The target is a DUF4160 domain-containing protein from Pseudomonadota, and the sequence used here may be just one domain of it. The binding site combines a helical face carrying several basic side chains with a neighboring strand edge and the hydrophobic residues alongside.

Target sequence: MPAILTLNGLKVVIYPADHRPAHVHVQGAGFEIVFDLNCPDGPLDVRNIKGNVSNASIRRVAKLIVPSLSTLCGAWRDIHGNYK

The binder is a 122-residue nanobody, which starts as: EVQLVESGGGLVQPGGSLRLSCAASGFAVSDADMGWFRQAPGQEREFVALISGDGLFRDYEDSAKGRFTISRDNAKNTVYLQMNSLKPEDTGVYFCAATFSDDLEYRNMDYWGQGTQVTVSS

The two are predicted to dock like this:
């Protein structure tokens, strides 16, 4: 599945079949974190976690993603229209 | 000197609400990641909620999702925990915590408040 962004080996994905509210899937080695984007201004909220990932790693992933929030919200709107 | 002072705890019936406050001094709350933790008697402190220093990331313990909201007011240098739909399982001492560290296990926060008691009982 093509990523919207790749950051430090993490794939950030928005699926055409995803439903509101606006969110992204962040996929790493053996885990996935789903963040609600709360577009347009955030904040990122952790929605769901699959696989094994520590709270410290979740925090680090979030901090890597935050600078791209505007891009991700734009991508969501391009694919799905409204944020909610 | 860094200080964190919690307030707003109390006794509340199940389904009720409380708003906890954490007044910070010695640093700006926007410079630190800030969190709330709780501890029931005989248990370890457990993560409840975190807000990043820039305010752009939040995380919550699974049982708190949809019920609790962490927020902050930079002008008052204060972090809040709004707790709705409270359950007896939420009973405990709630601690505010702050860290300036880039690499964190949540229990390794740099600074801790004294705690405020929350009791949810019929």
């Amino acid at each position: 599945m093509p990523a919207i962004l790749t950051l430090n080996g993490l794939k950030v994905v928005i699926y055409p079949a995803d439903h509101r509210p606006a969110h992204v899937h962040v996929q790493g080695a053996g885990f996935e974190i789903v963040f609600d984007l709360n577009c347009p201004d955030g904040p990122l909220d952790v929605r769901n976690i699959k696989g094994n990932v520590s709270n410290a790693s979740i925090r680090r992933v979030a901090k890597l993603i935050v600078p791209s929030l505007s891009t991700l919200c734009g991508a969501w709107r391009d694919i799905h229209g409204n944020y909610k | 000197e860094v200080q964190l002072v919690e307030s707003g705890g109390g006794l509340v019936q199940p389904g009720g609400s409380l708003r906890l406050s954490c007044a910070a001094s010695g640093f700006a709350v926007s410079d630190a990641d800030m969190g709330w933790f709780r501890q029931a008697p005989g248990q370890e402190r457990e993560f409840v909620a975190l807000i990043s220093g820039d305010g752009l990331f939040r995380d919550y313990e699974d049982s708190a999702k949809g019920r609790f909201t962490i927020s902050r007011d930079n002008a008052k240098n204060t972090v809040y925990l709004q707790m709705n739909s409270l359950k007896p399982e939420d009973t405990g001492v709630y601690f505010c915590a702050a860290t300036f560290s880039d690499d964190l296990e949540y229990r390794n926060m740099d600074y801790w408040g004294q705690g405020t008691q929350v009791t949810v009982s019929s």

Nothing here is measured in the laboratory; structures and binding outcomes are all computational predictions. Residues are numbered sequentially along each chain rather than by an antibody scheme. Every substitution is in the binder, and each mutant is built from and compared with the baseline, the best design so far.

The first mutant is D102→E, at a CDR3 aspartate with no lasting target contact. Direction of the predicted change in binding: upward. E102 lies against target K63 and forms a salt bridge with it, probably because the extra methylene brings the same negative charge within reach of the lysine. This mutant becomes the baseline.

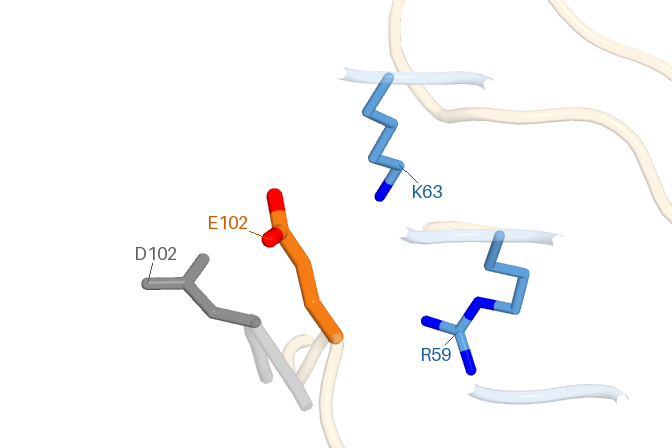
D102→E, with the old side chain in gray, the new one in orange, and target R59 and K63 in blue. Here and below, any dashes link polar atoms that lie close in one sampled model; the text follows the consensus of the predictions, so the two can differ.

D33→N/D59→N turns two acids into amides. In CDR1, D33 forms salt bridges with target R59 and K63; in CDR2, D59 rests against target V46. The computed verdict is reduced binding, and the baseline stays. N33 only grazes target R59, while N59 keeps its contact and hydrogen-bonds to target N55. Among other shifts, binder D54 pairs with target R59, and binder F57 trades target F35 and V46 for L44. Losing the D33 salt bridges is a plausible cause, though neither substitution is tested alone.

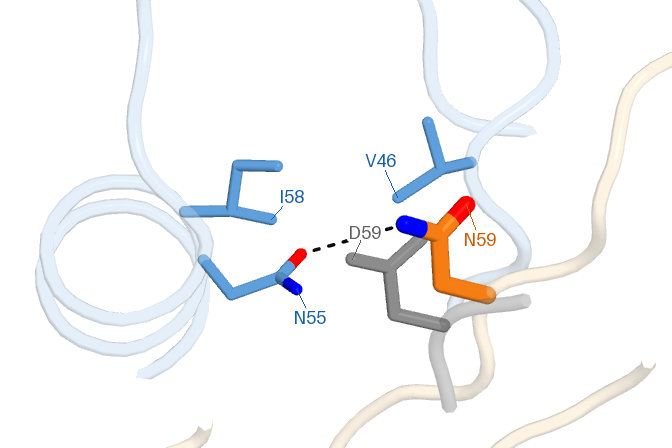
D59→N beside target V46, N55 and I58.

T99→S/E102→W/L104→F/E105→T alters CDR3. Beforehand, T99 brushes target R59, E102 pairs with target K63, the L104 backbone hydrogen-bonds to target R59, and E105 skims target S54, N55 and A56. Set against the baseline, the mutant's predicted binding is far inferior. It cannot be placed reliably on the target, so its contacts are unknown. Removing two acids beside a basic helix and adding two bulky rings could both contribute.

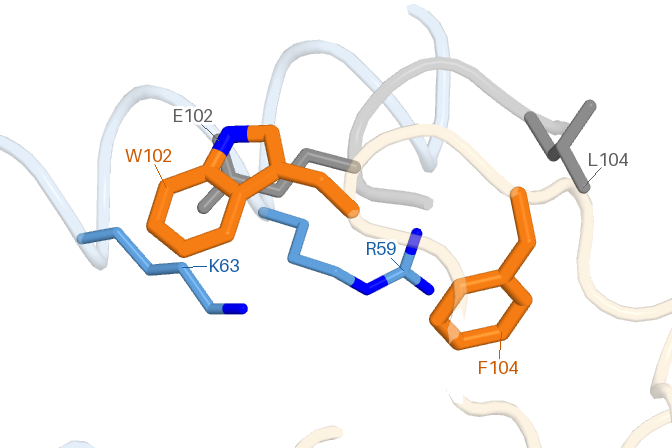
E102→W and L104→F with target R59 and K63.

G55→V/F57→P changes CDR2, where G55 lightly touches target P43 and F57 nestles among target F35, V46, R59 and A62. Engagement with the target is expected to fade sharply, and no dependable bound structure emerges. Proline removes the aromatic ring and a backbone NH, while valine restricts a formerly flexible position; either could distort the loop.

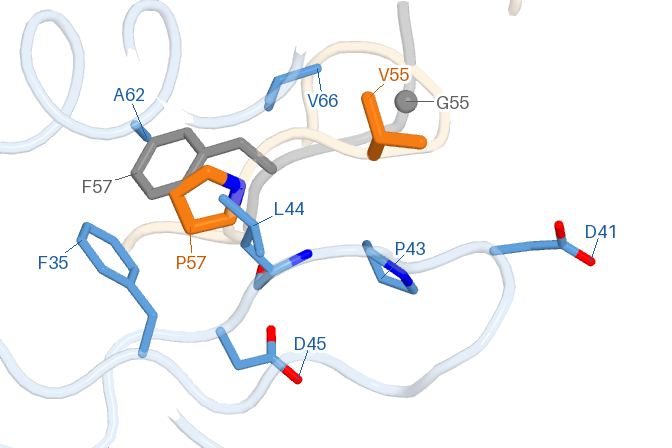
F57→P and G55→V amid target F35, P43, L44, A62 and V66.

S52→D/D54→S/G55→N/Y106→F spans two loops. In CDR2, binder S52, D54 and G55 make glancing contact with target K63, V66 and P43, respectively; in CDR3, Y106 lies against target N55 and R59. Carrying these substitutions, the binder is predicted to bind far worse than the baseline. Its placement is uncertain, and the loss of the tyrosine hydroxyl cannot be separated from the CDR2 changes.

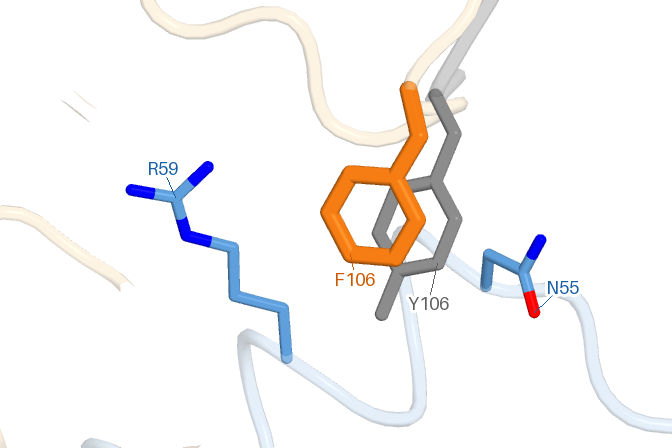
Y106→F with target N55 and R59.

Y106→I changes only that tyrosine, which touches target N55 and R59. Against the baseline, it is predicted to leave a much poorer binder. I106 still meets target N55 but loses R59, and binder E102 no longer packs against target K63. A short, branched side chain apparently cannot span the surface that the ring covers.

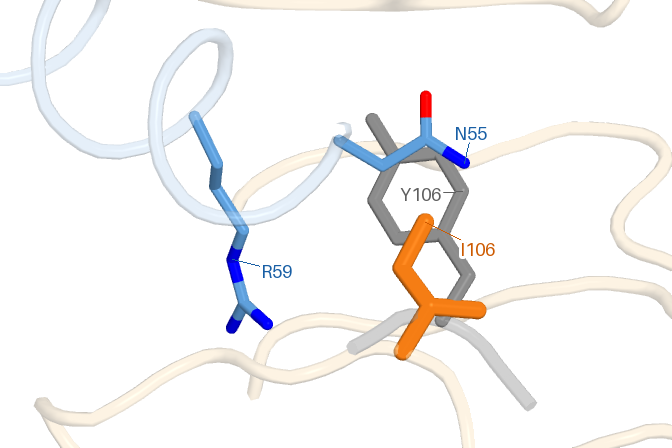
Y106→I beside target N55 and R59.

Next comes L56→R/F57→L/S101→D. L56 makes a backbone-to-backbone hydrogen bond with target L44 and leans on target V66; F57 contacts target F35, V46, R59 and A62; and the S101 backbone bonds to target R59. Direction of the modelled change in binding: upward. R56 preserves both contacts, L57 exchanges target V46 for L44, and D101 only grazes target R59. Binder E105 and Y106 gain contacts with target N55, while target K63 loses its salt bridge to D33 and its packing with E102. Leucine may fit the hydrophobic patch better, or CDR3 may settle more favorably, but no single substitution can be credited. All three enter the baseline.

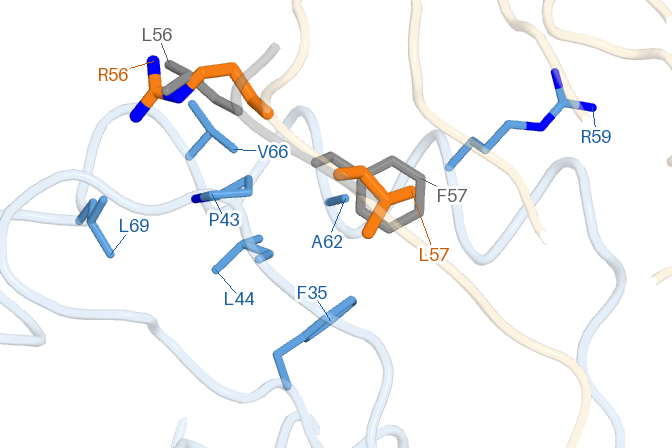
F57→L and L56→R among target F35, L44, R59, A62 and V66.

D103→G removes a CDR3 side chain that forms a salt bridge with target R60. The computed verdict is greatly reduced binding. G103 holds no stable contact, and although CDR3 finds new backbone hydrogen bonds to target N55 and A56, binder E102 loses target R59 and K63, and binder L57 also loses R59. The aspartate probably both supplies charge and keeps the loop in register.

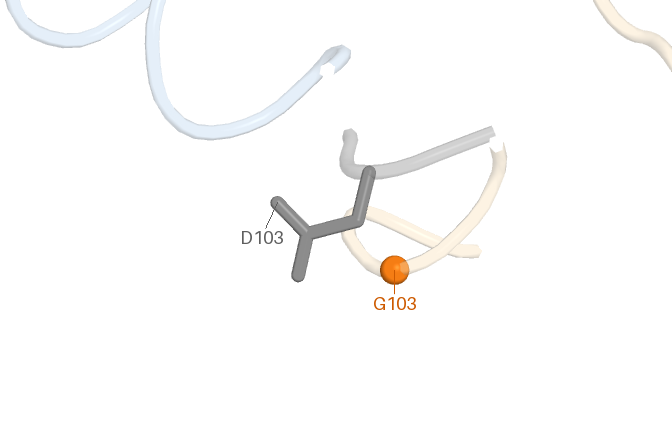
D103→G, with the old binder laid onto the new pose and no target residue close enough to draw.

E105→R reverses the charge of a CDR3 residue that sits against target S54 and N55 and hydrogen-bonds to the N55 backbone. Compared with the baseline, modelled binding is far inferior, with no trustworthy pose. Target N55 lies at the start of a helix, where exposed backbone NH groups generally favor an acid, so arginine is likely a poor match.

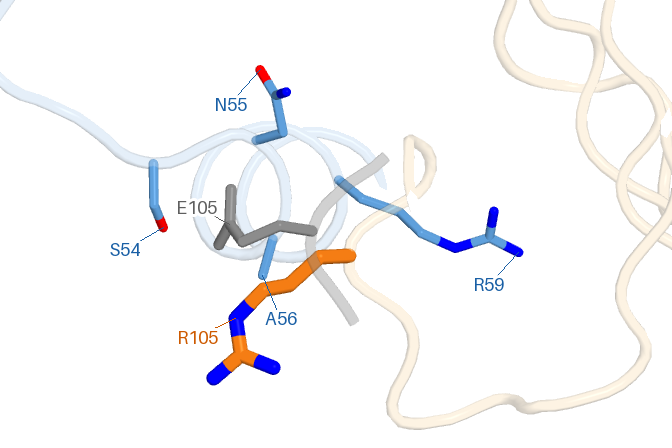
E105→R near target S54, N55, A56 and R59.

E102→S/Y106→N shortens two CDR3 side chains. E102 pairs with target K63 and bonds through its backbone to target R59; Y106 covers target N55 and R59, with a backbone hydrogen bond to the former. Predicted engagement fades markedly. S102 keeps the backbone bond but offers K63 only a hydrogen bond. N106 touches target N55 and hydrogen-bonds to R59, while binder E105 loses its packing against N55. The new hydrogen bonds seem a poor exchange for a salt bridge and aromatic packing.

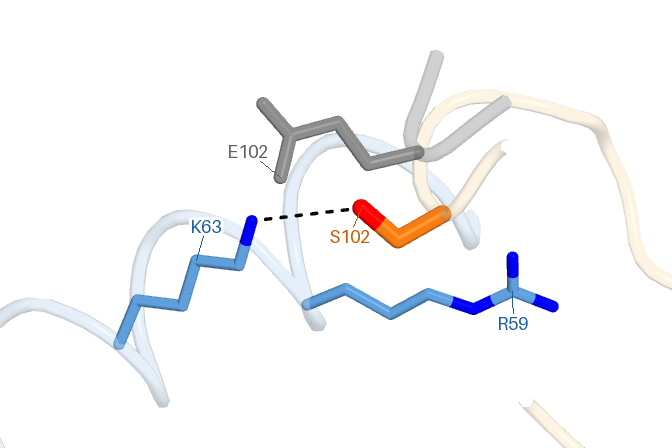
E102→S with target R59 and K63.

E105→T replaces the glutamate at target S54 and N55 with a small, neutral residue. With this substitution, the binder is expected to bind far worse than the baseline, and its bound position is unresolved. Since threonine and arginine both fare badly, the common cause is probably the loss of glutamate's charge and its hydrogen bond to the helix.

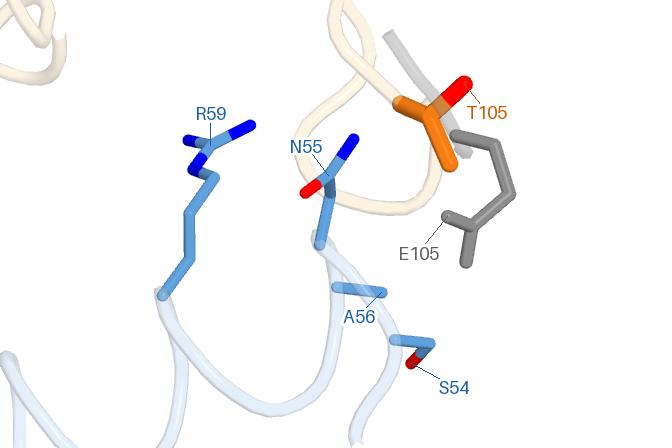
E105→T near target S54, N55, A56 and R59.

R58→G/D59→I/Y106→Q involves both CDR2 and CDR3. Binder R58 pairs its backbone with target L44 and V46, lies along P43 and D45, and forms a salt bridge with D45. Binder D59 touches target V46, and Y106 covers target N55 and R59. The prediction is a much poorer binder than the baseline. No reliable complex is obtained; glycine may loosen the strand pairing as well as deleting the salt bridge, but the three effects are confounded.

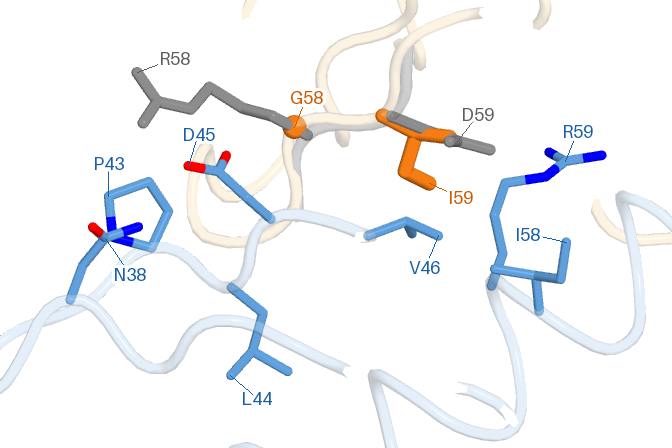
R58→G and D59→I, laid onto the earlier design's pose, with target P43, L44, D45 and V46.

Y106→Q alone replaces the ring that covers target N55 and R59. Direction of the computed change in binding: steeply downward. The mutant has no well-defined pose, so this substitution suffices for a large predicted loss even with CDR2 intact. Together with the isoleucine result, it suggests that the position needs tyrosine's broad, flat surface.

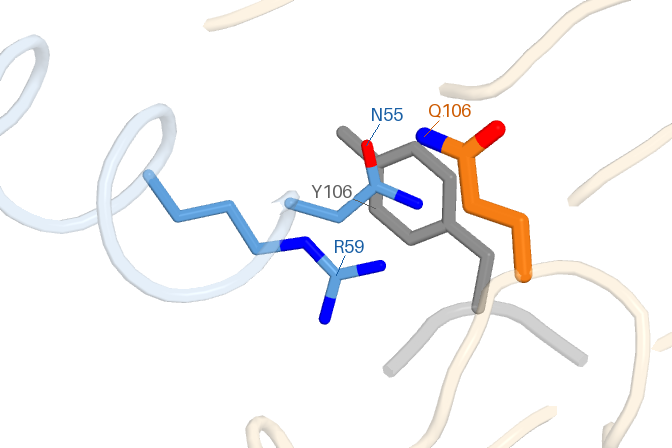
Y106→Q beside target N55 and R59.

R58→Y exchanges the arginine that runs along target P43 to V46 and pairs with D45. The predicted verdict is severely reduced binding, without a dependable model of the contacts. Tyrosine usually suits a strand, so the missing positive charge opposite target D45 is a likely explanation, although the ring may also fit badly.

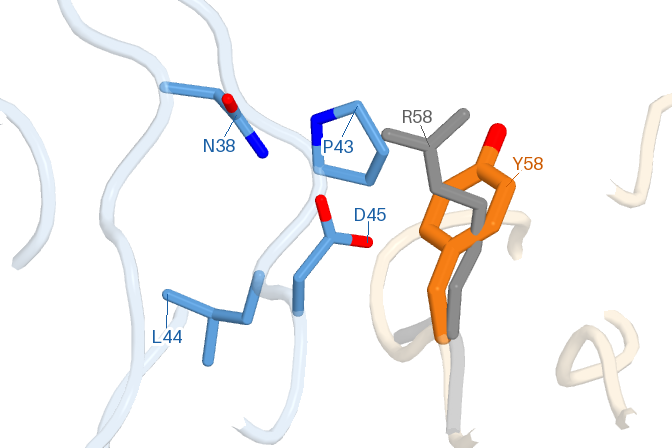
R58→Y, laid onto the earlier design's pose, with target N38, P43, L44 and D45.

G53→A/R107→K makes conservative changes in CDR2 and CDR3, at positions with no persistent target contact. Set against the baseline, predicted binding is superior. Neither new residue gains a steady contact, so the interface does not explain the result; alanine might stiffen CDR2, but that is conjecture. Both substitutions join the baseline.

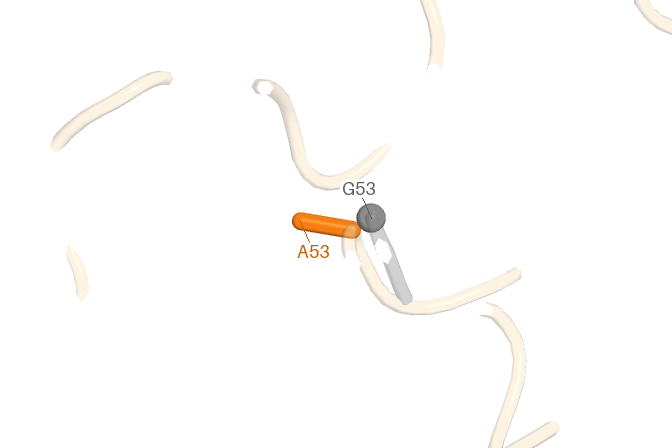
G53→A, with no target residue close enough to draw.

S52→T adds a methyl group to a CDR2 serine that now has no stable target contact. Modelled engagement remains about steady. T52 does rest against target R59, but this contact seems to add little by itself, and the substitution is not kept.

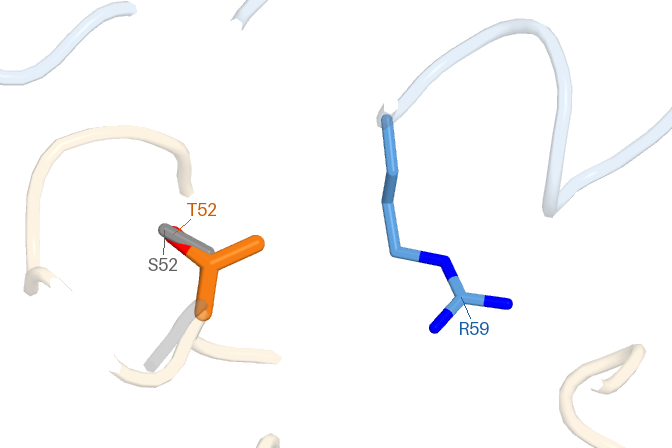
S52→T beside target R59.

S30→T/S52→T/N108→D/D110→E combines that threonine with one change in CDR1 and two in CDR3. None of the four original residues holds a lasting target contact. Carrying the set, the binder is predicted to bind better than the baseline. Only T52 gains a contact, again with target R59. As it makes little difference alone, the gain presumably involves the other substitutions or the combination, perhaps through D108 adding negative charge opposite a basic site. All four are carried forward.

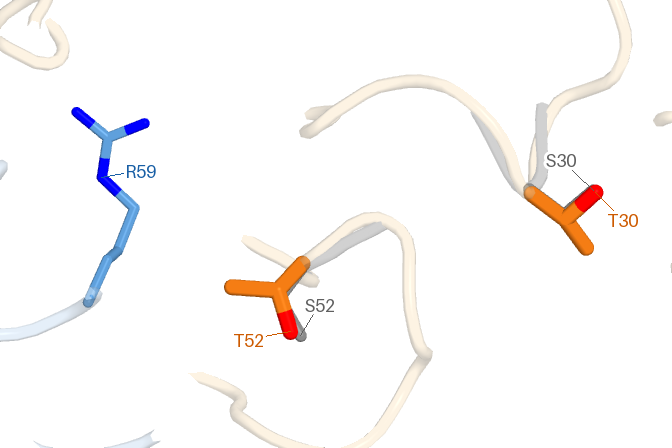
S52→T and S30→T with target R59.

D103→E lengthens the acid that pairs with target R60. Against the baseline, it is predicted to leave an essentially unchanged binder. E103 retains the salt bridge, which, taken with the glycine mutant, suggests that charge matters more here than exact length. The baseline keeps aspartate.

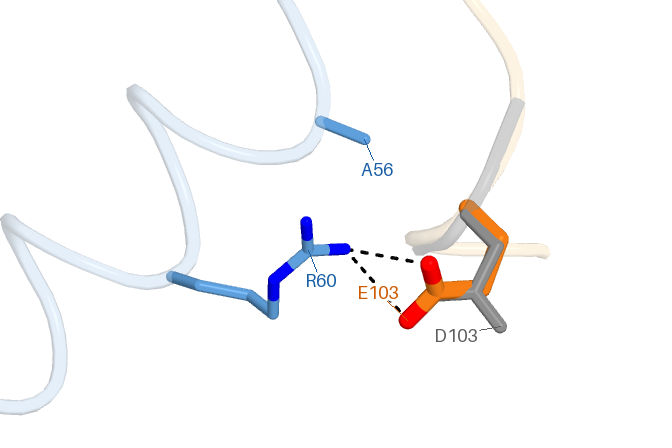
D103→E with target A56 and R60.

The best design overall therefore carries S30→T/S52→T/G53→A/L56→R/F57→L/S101→D/D102→E/R107→K/N108→D/D110→E. It is predicted to bind far better than the starting nanobody, and its interface is modelled with confidence.

Final sequence: EVQLVESGGGLVQPGGSLRLSCAASGFAVTDADMGWFRQAPGQEREFVALITADGRLRDYEDSAKGRFTISRDNAKNTVYLQMNSLKPEDTGVYFCAATFDEDLEYKDMEYWGQGTQVTVSS

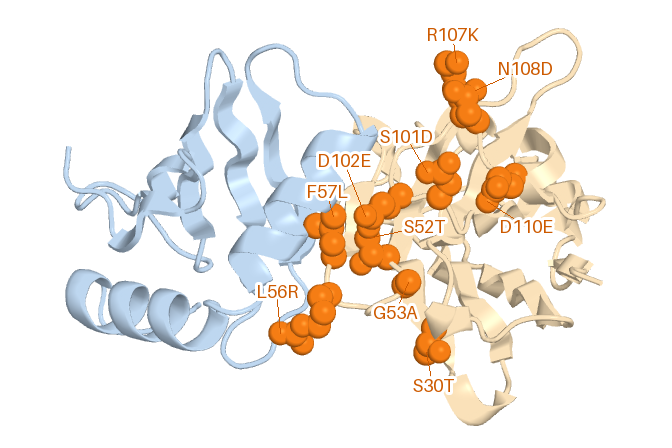
The whole final complex, with the target in pale blue, the binder in pale orange and the side chains that differ from the start as orange spheres.

The predictions favor a binder that meets the target's basic helix with well-placed acids. Binder position 102 prefers glutamate to reach target K63, position 103 accepts either acid opposite target R60, and E105 hydrogen-bonds to the backbone of target N55 and A56. Binder D33 pairs with target R59, although its contribution is never isolated. Tyrosine is favored at binder position 106, where it spans target N55 and R59.

Along the strand edge, the predictions favor backbone pairing of binder residues 56 and 58 with target L44 and V46, and an arginine at 58 opposite target D45. Binder position 57 presents a hydrophobic side chain, leucine in the best design, to target F35 and A62. Conservative changes at the periphery can help, for reasons the contacts leave unclear. The changes to avoid are neutralizing or reversing the interface acids, replacing the Y106 ring with a smaller side chain, giving up R58, and probably putting proline or glycine into the paired stretch of CDR2.